A loop histidine, flanked in the fold by an aspartate and a glutamate, was the most distinctive residue of the site on the target, the sulfurtransferase TusA from Alphaproteobacteria. The binder was a nanobody (VHH).

Target sequence: MADLEVDALGLLCPLPVLRLRKRMAPLPSGATVVLLADDPAAQIDVPHFCAEGGHEFLGVEGHAYSLRKG

Starting nanobody: EVQLVESGGGVVQPGGSLRLSCAASGFTFSNALLYWYRQAAGIERELIASISLKGIAYYVDSVKGRFTISRDNSENTMYLQMNSLRAEDTGLYYCAAKERSYGGFRGGIKYWGQGTLVTVSS

The predicted pose of the binder on its target:
């Protein structure tokens, strides 16, 4: 079970990653976060977001993108 | 009471086709992410396909181009069309659903069916 689940279903680039960034900002380092997104661009956008922000991308299961805040 | 009931499994030759159905009740079907998982003997259950509320599909590479997931919200039923079946597709196929949670900080609960057996053998 993740510490935060961010619902971005139905949203298109860049909105899923913008919502993810905003919602996870107050979390401490090491927190686990799941983004729910059905925009195909999220497959590229979420790993890039993790790389740029120093977060660990944990993988994708269907429409659920998992990460650990750095 | 939530129920997910799979059907359509059976024995088929390599290269054959099967269509699985997952009939759902006890939750708001149109507000759920829907999944097909498969479990071969001796391995953990693996996700093979999912479909969002808007009908956007995801597939793992091993089934992409051969399997098609779909949903019919008027019948509360999800389908998996399986074409060009291979021996490695043999396993127990489960449907699963995760009802979308609006405004909660915790994720929704995922519901599971009991599975339907698919055997691909010559």
């Amino acid at each position: 079970m993740a510490d935060l689940e961010v619902d971005a279903l139905g949203l298109l680039c860049p909105l899923p990653v913008l919502r993810l960034r905003k919602r996870m900002a107050p979390l401490p380092s090491g927190a686990t976060v799941v983004l729910l997104a059905d925009d195909p661009a999220a497959q590229i956008d979420v790993p890039h977001f993790c790389a740029e922000g120093g977060h660990e991308f944990l993988g994708v299961e269907g429409h659920a993108y998992s990460l650990r805040k750095g | 009471e939530v129920q997910l009931v799979e059907s359509g499994g059976g024995v088929v030759q390599p290269g054959g086709s099967l269509r699985l159905s997952c009939a759902a009740s006890g939750f708001t079907f149109s507000n759920a992410l829907l999944y097909w998982y498969r479990q071969a003997a001796g391995i953990e259950r693996e996700l093979i396909a999912s479909i969002s509320l808007k009908g956007i599909a995801y597939y793992v590479d091993s089934v992409k181009g051969r399997f098609t997931i779909s949903r019919d919200n008027s019948e509360n039923t999800m389908y998996l069309q399986m074409n060009s079946l291979r021996a490695e597709d043999t396993g127990l196929y489960y449907c699963a659903a995760k009802e979308r949670s609006y405004g909660g900080f915790r994720g929704g609960i995922k519901y599971w069916g009991q599975g339907t057996l698919v055997t691909v053998s010559s």

All structures and binding changes were computed, and none was measured at the bench. Numbering runs sequentially along each chain, not by an antibody scheme.

In the starting model, the binder's CDR2 lay against that histidine, His63, and the target's Asp38 and Gly62. Leu33 of CDR1 rested on target Leu9 and Leu36, while Lys98, Arg100 and Lys110 of CDR3 formed salt bridges with target Glu5, Asp7 and Glu61, respectively. Each round mutated the best nanobody so far, the incumbent, and was compared with it.

## Round 1: Y58W

Y58W, in CDR2, was predicted to strengthen binding. Tyrosine had rested on target Gly62, and tryptophan covered Glu61 as well, although binder Leu33 lost its packing on target Leu9. The broader ring probably made better use of this flat stretch of chain. The variant became the incumbent.

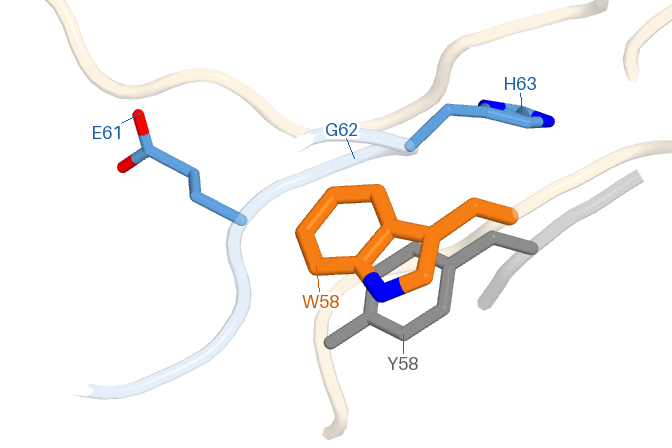
Y58W beside target Glu61, Gly62 and His63, with the old side chain in gray, the new one in orange and target residues in blue. In every panel, a dashed line is a polar contact in that particular model; a bond that most other predictions lack is treated as absent in the text.

## Round 2: S50G/I56V

With S50G/I56V in CDR2, predicted binding was much weaker. Ser50 had hydrogen-bonded to target His63, while Ile56 lay against Asp38 and bonded to His63 through its backbone. The variant could not be placed reliably, so its contacts were unknown. Removing the hydroxyl, shortening the aliphatic side chain or both may have loosened the hold on this patch.

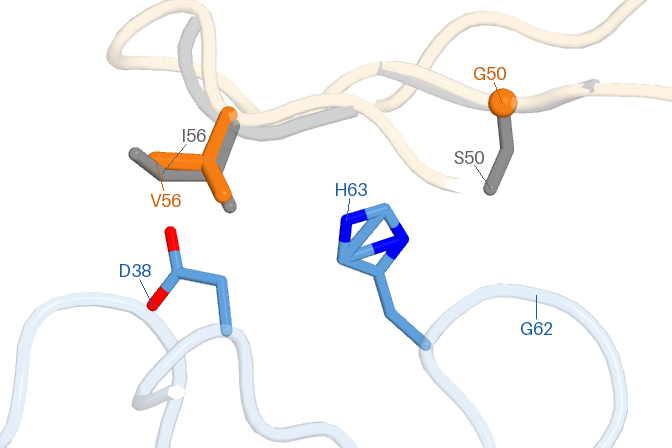
S50G/I56V laid onto the incumbent's pose, with target Asp38, Gly62 and His63.

## Round 3: R106M

R106M, in CDR3, left predicted affinity about the same. Arginine had only grazed target Glu5, and methionine found no lasting partner, while binder Leu33 regained target Leu9. The charge at 106 seemed to contribute little, and the incumbent stayed.

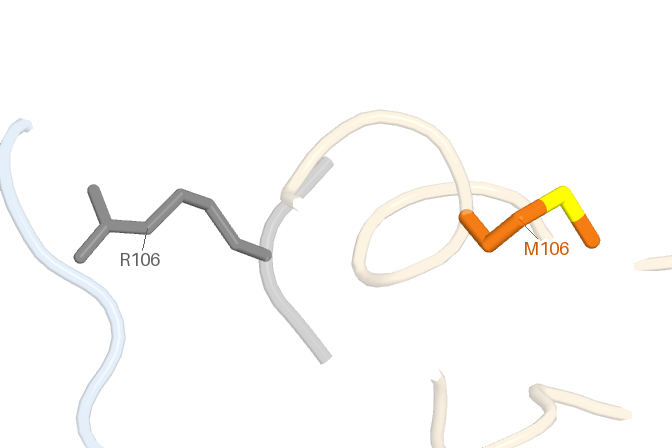
R106M, with the old binder laid onto the new pose and no target residue close enough to draw.

## Round 4: L33F/R106Y

The L33F/R106Y variant was expected to be a far weaker binder. In the incumbent, Leu33 of CDR1 leaned on target His63, and Arg106 of CDR3 skimmed Glu5. No dependable pose emerged for the variant. Either aromatic ring might have crowded the interface, but their effects could not be separated.

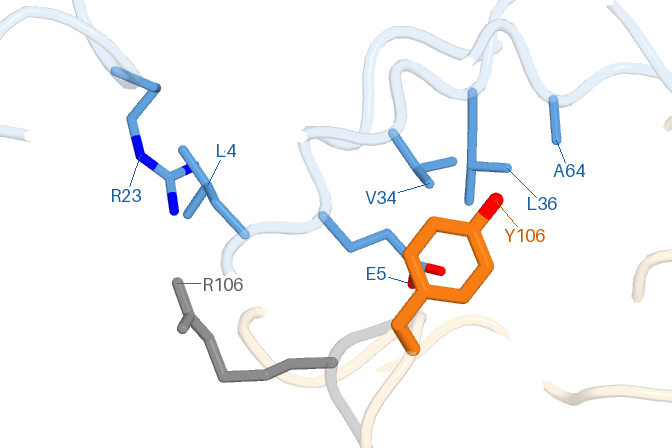
R106Y laid onto the incumbent's pose, near target Leu4, Glu5, Arg23 and Leu36.

## Round 5: K54R/W58Y

Predicted affinity was lower with the CDR2 pair K54R/W58Y. Lys54 had been at the margin of target Gly10 and Asp38, whereas arginine packed against Gly10 and formed a salt bridge with Asp38. Binder Leu33 and Arg100 also gained packing on target Leu9. Tyr58, however, kept Gly62 and gave up Glu61. Undoing round 1 plausibly outweighed the added contacts, though Arg54 was not tested alone.

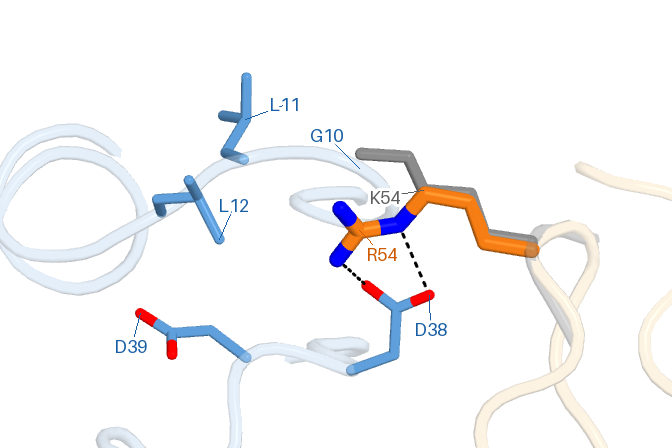
K54R with target Gly10, Leu11, Leu12, Asp38 and Asp39.

## Round 6: A57P/G107R

A57P/G107R was predicted to bind more tightly. In CDR2, proline brushed target His63 just as alanine had. In CDR3, arginine packed against target Met1, which glycine had hardly reached. Proline may have stiffened its loop, or the longer side chain at 107 may have helped. Both mutations were carried forward.

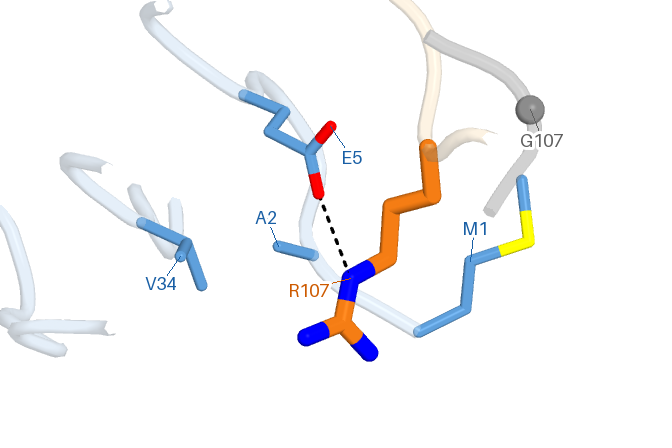
G107R with target Met1, Ala2, Glu5 and Val34.

## Round 7: S52K/R106G

S52K/R106G was predicted to weaken binding greatly. Ser52 of CDR2 had nestled against target Asp38 and His63, hydrogen-bonding to the aspartate, while Arg106 of CDR3 was peripheral to Glu5. The variant's placement was too uncertain to interpret. Lysine may have been too long for the serine's niche despite its complementary charge, and glycine may have made CDR3 more mobile.

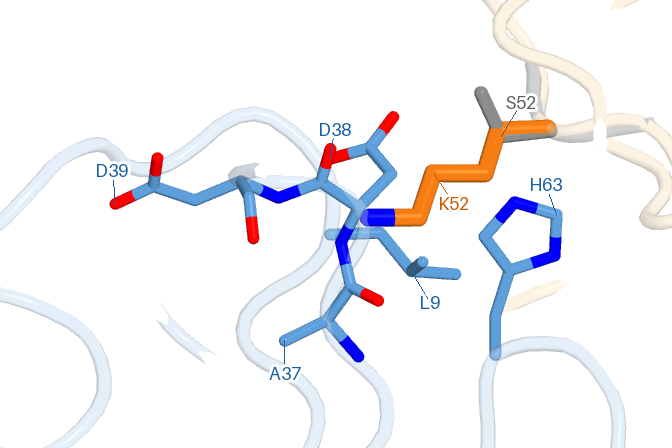
S52K laid onto the incumbent's pose, near target Leu9, Asp38 and His63.

## Round 8: S50T/P57K

Predicted binding was far weaker for S50T/P57K, both in CDR2. Threonine preserved serine's hydrogen bond to target His63, lysine touched that residue as lightly as proline had, and binder Ile56 even gained packing on it. The contacts did not explain the loss. An extra methyl group in a tight spot and the loss of proline's rigidity were both possibilities.

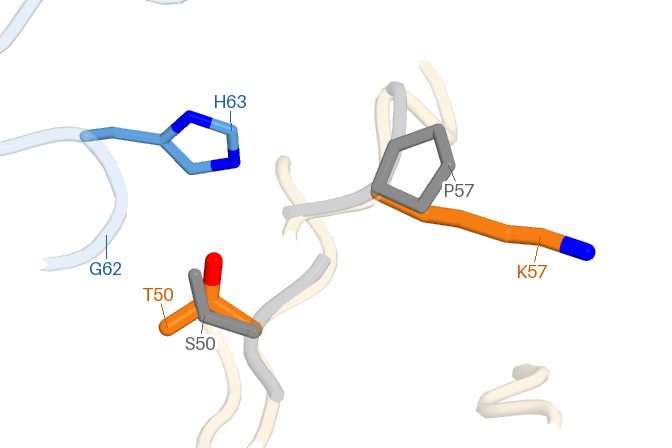
S50T/P57K beside target Gly62 and His63.

## Round 9: I51T/P57Y

The I51T/P57Y variant was predicted to bind much more weakly. Both original CDR2 residues had made only glancing contact with target His63, and the variant had no trustworthy pose. With so little direct contact at stake, these positions may have mattered through the shape they gave CDR2.

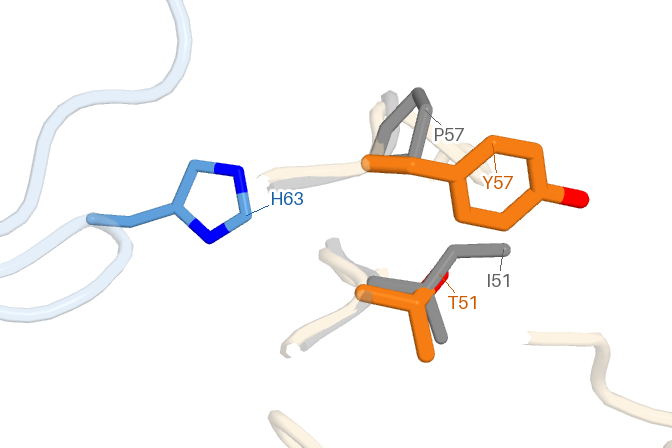
I51T/P57Y beside target His63.

## Round 10: R107S

Predicted binding was essentially unchanged by R107S in CDR3. Arginine's packing against target Met1 gave way to a faint contact between serine and Glu5. That packing alone therefore seemed to be worth little, which hinted at a role for Pro57 in round 6 without proving it. The incumbent kept Arg107.

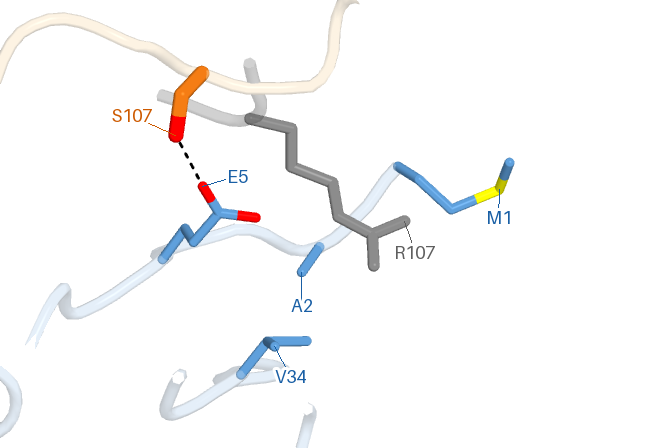
R107S with target Met1, Ala2, Glu5 and Val34.

## Round 11: L53G/K54M

With L53G/K54M in CDR2, predicted affinity was higher. Glycine gave up leucine's marginal contact with target Leu9, and methionine settled against Asp38, which lysine had only brushed. Elsewhere, binder Leu33 and Arg100 gained packing on target Leu9, as did binder Lys98 on Leu36, while binder Phe105 came off Asp7. Less bulk at 53, or the new side chain at 54, may have let the loops seat more closely. This became the incumbent.

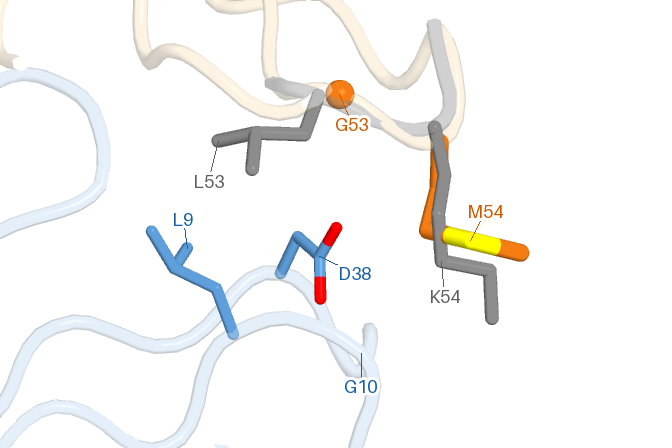
L53G/K54M with target Leu9, Gly10 and Asp38.

## Round 12: K98I/F105L

K98I/F105L, in CDR3, was expected to give a much weaker binder. Lys98 had formed a salt bridge with target Glu5 and lain against Leu36, but isoleucine held no stable contact. Phe105 had skimmed target Arg23, whereas leucine packed against Asp7 and Leu36, and binder Arg107 lost its packing on Met1. The loop appeared to have rearranged unfavorably, so the missing salt bridge could not be singled out.

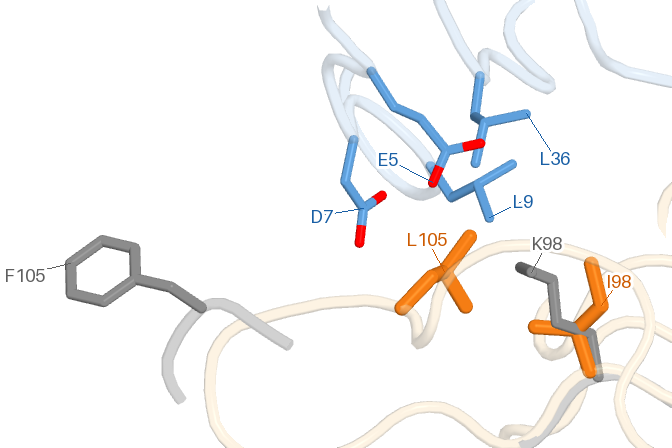
K98I/F105L, with the old binder laid onto the new pose, near target Glu5, Asp7, Leu9 and Leu36.

## Round 13: R107Y

R107Y was predicted to weaken binding. In this incumbent, the CDR3 arginine lay along target Met1 and Glu5 and hydrogen-bonded to the backbone of Ala2. Tyrosine instead packed against Asp7 and hydrogen-bonded to it. Arginine was more engaged with the target's N-terminus than in round 10, which may explain why this replacement carried a cost when serine had not.

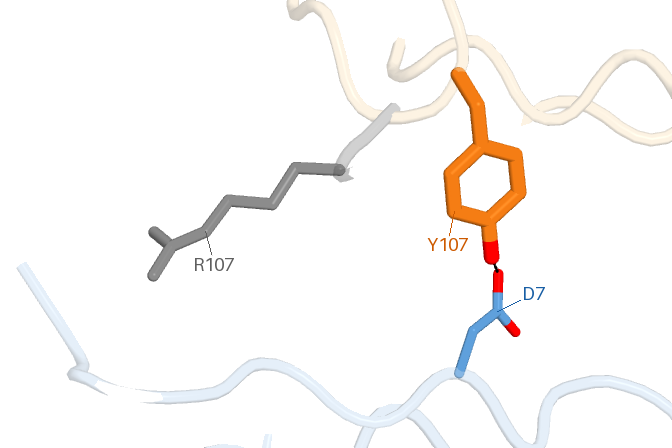
R107Y, with the old binder laid onto the new pose, beside target Asp7.

## Round 14: W58D/F105Q

For W58D/F105Q, predicted affinity was far lower. In CDR2, tryptophan's cover over target Glu61 and Gly62 dwindled to light contact with Gln43, Gly62 and His63. In CDR3, glutamine lost phenylalanine's slight touch on target Arg23. Binder Lys98 slipped off Leu36, and binder Arg107 traded packing on Glu5 for a hydrogen bond to the Asp3 backbone. Replacing a broad ring with a negative charge near Glu61 was a likely cause, though not an isolated one.

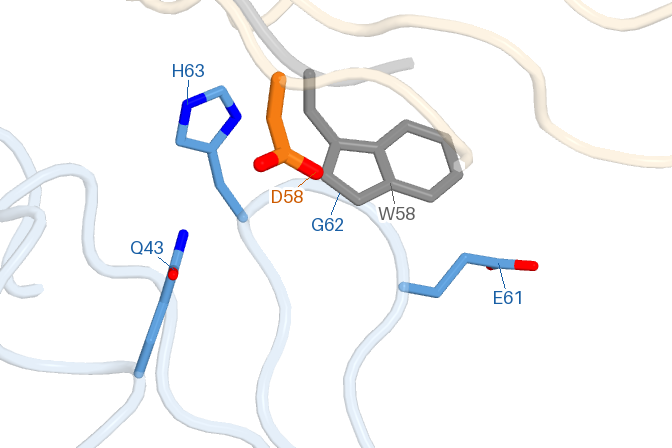
W58D with target Gln43, Glu61, Gly62 and His63.

## Round 15: L33I/I51L

L33I/I51L was predicted to bind more weakly. In CDR1, leucine had spanned target Leu9 and His63, but isoleucine reached only Leu9. Position 51 in CDR2 stayed at the fringe of His63. Binder Trp58 and Lys98 lost packing on target Glu61 and Leu36, respectively, while binder Met54 gained Gly10. Since both swaps preserved size and hydrophobicity, side-chain branching probably mattered at one or both positions.

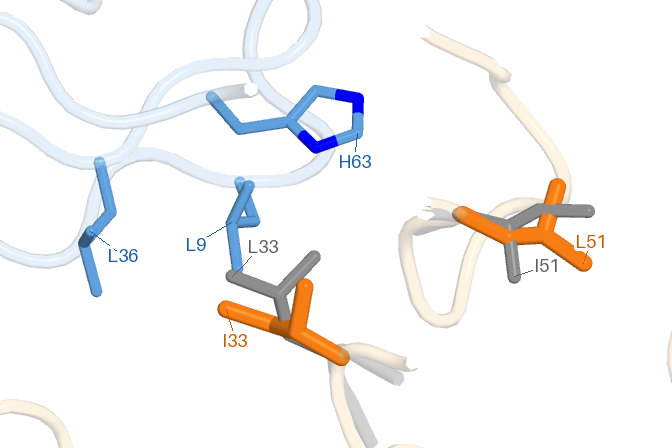
L33I/I51L with target Leu9, Leu36 and His63.

## Round 16: S50V/G108K

S50V/G108K was predicted to weaken binding sharply. In CDR2, valine packed against target Gly62 and His63 but could not supply serine's hydrogen bond. In CDR3, lysine found no steady partner, although glycine had grazed target Glu5. Binder Leu33 and Ser52 both lost packing on His63, and binder Lys98 lost Leu36. As with threonine, a branched residue at 50 may have disturbed the fit around the histidine, though Lys108 could also have contributed.

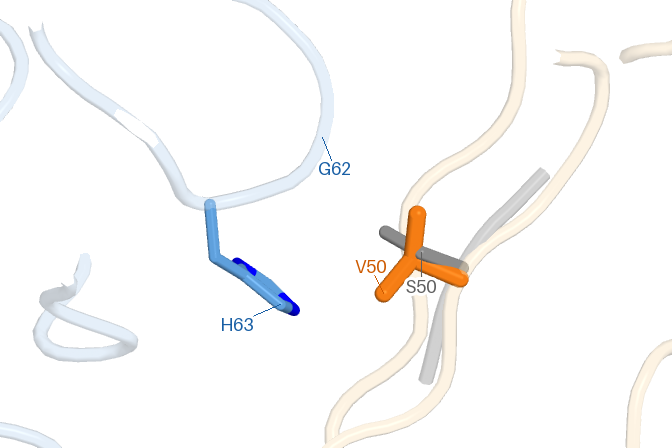
S50V beside target Gly62 and His63.

## Round 17: M54T/K98L

The M54T/K98L variant was expected to be a stronger binder. In CDR2, threonine replaced methionine's packing on target Asp38 with a hydrogen bond, a natural pairing of hydroxyl and carboxylate. In CDR3, leucine gave up lysine's salt bridge and only brushed target Glu5 and Leu36, but the backbone of binder Gly108 now hydrogen-bonded to Glu5. Binder Ser52 and Trp58 lost packing on target His63 and Glu61, respectively. The new hydrogen bonds may have outweighed these losses, and both mutations entered the incumbent.

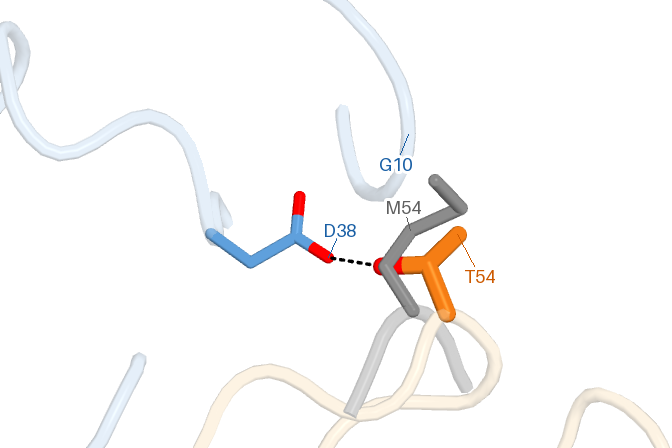
M54T beside target Gly10 and Asp38.

## Round 18: R107M

Predicted binding was weaker with R107M in CDR3. Arginine had lain along target Met1 and Glu5 and hydrogen-bonded to the backbones of Ala2 and Asp3. Methionine packed against Glu5, Val6, Asp7 and Leu36, bonding to Glu5 through its own backbone. Binder Phe105 gained a backbone bond to Glu5 as Gly108 lost its own, and binder Leu33 and Trp58 gained target Leu36 and Glu61, respectively. The added packing apparently did not replace arginine's polar hold on the N-terminus.

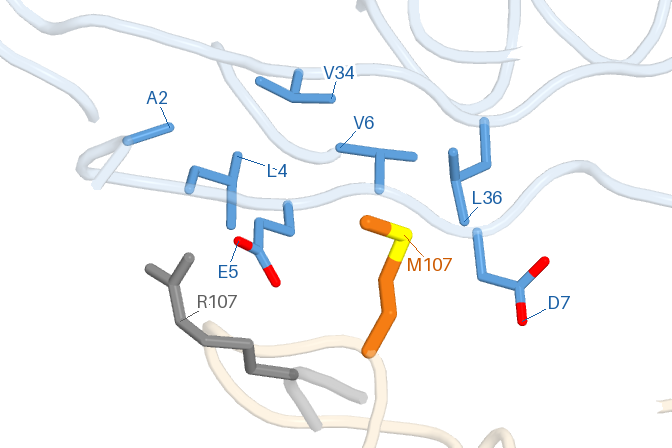
R107M near target Ala2, Glu5, Val6, Asp7 and Leu36.

## The resulting design

The round 17 variant was the best overall and was predicted to bind far more tightly than the start, with a confidently modelled interface. It carried L53G/K54T/A57P/Y58W/K98L/G107R.

Final nanobody: EVQLVESGGGVVQPGGSLRLSCAASGFTFSNALLYWYRQAAGIERELIASISGTGIPWYVDSVKGRFTISRDNSENTMYLQMNSLRAEDTGLYYCAALERSYGGFRRGIKYWGQGTLVTVSS

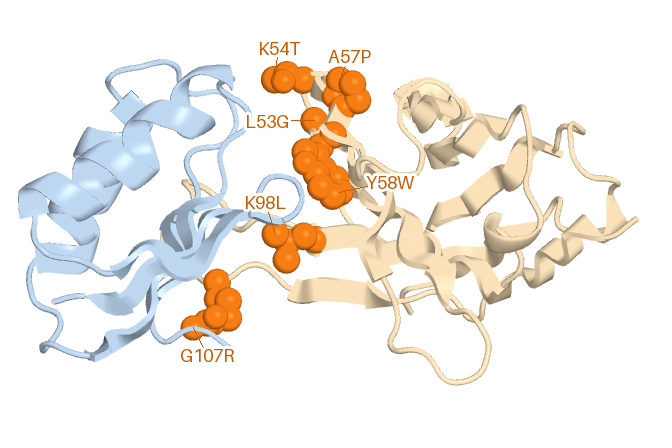
The whole final complex, with the target in pale blue, the binder in pale orange and side chains that differ from the start as orange spheres.

The predictions favored a close fit around target His63 and Asp38. On the binder, that meant small hydroxyl side chains at Ser50, Ser52 and Thr54, bordered by the aliphatic Leu33 and Ile56. A broad aromatic ring at 58 suited target Gly62, and tryptophan there was the only gain traced to a single mutation. Binder Gly53, Thr54, Pro57 and Leu98 each arrived with a partner, so their individual worth remained uncertain.

Along the target's acidic N-terminal stretch, the favored design paired binder Arg100 with Asp7, Arg107 with the backbones of Ala2 and Asp3, and the Gly108 backbone with Glu5. Positive charge seemed dispensable at binder positions 98 and 106. The predictions argued against tyrosine or methionine at 107 and, on the evidence of paired mutations, against replacing Ser50, placing a long side chain at 52 or an acid at 58, and reshaping Leu33, Ile51 or Pro57.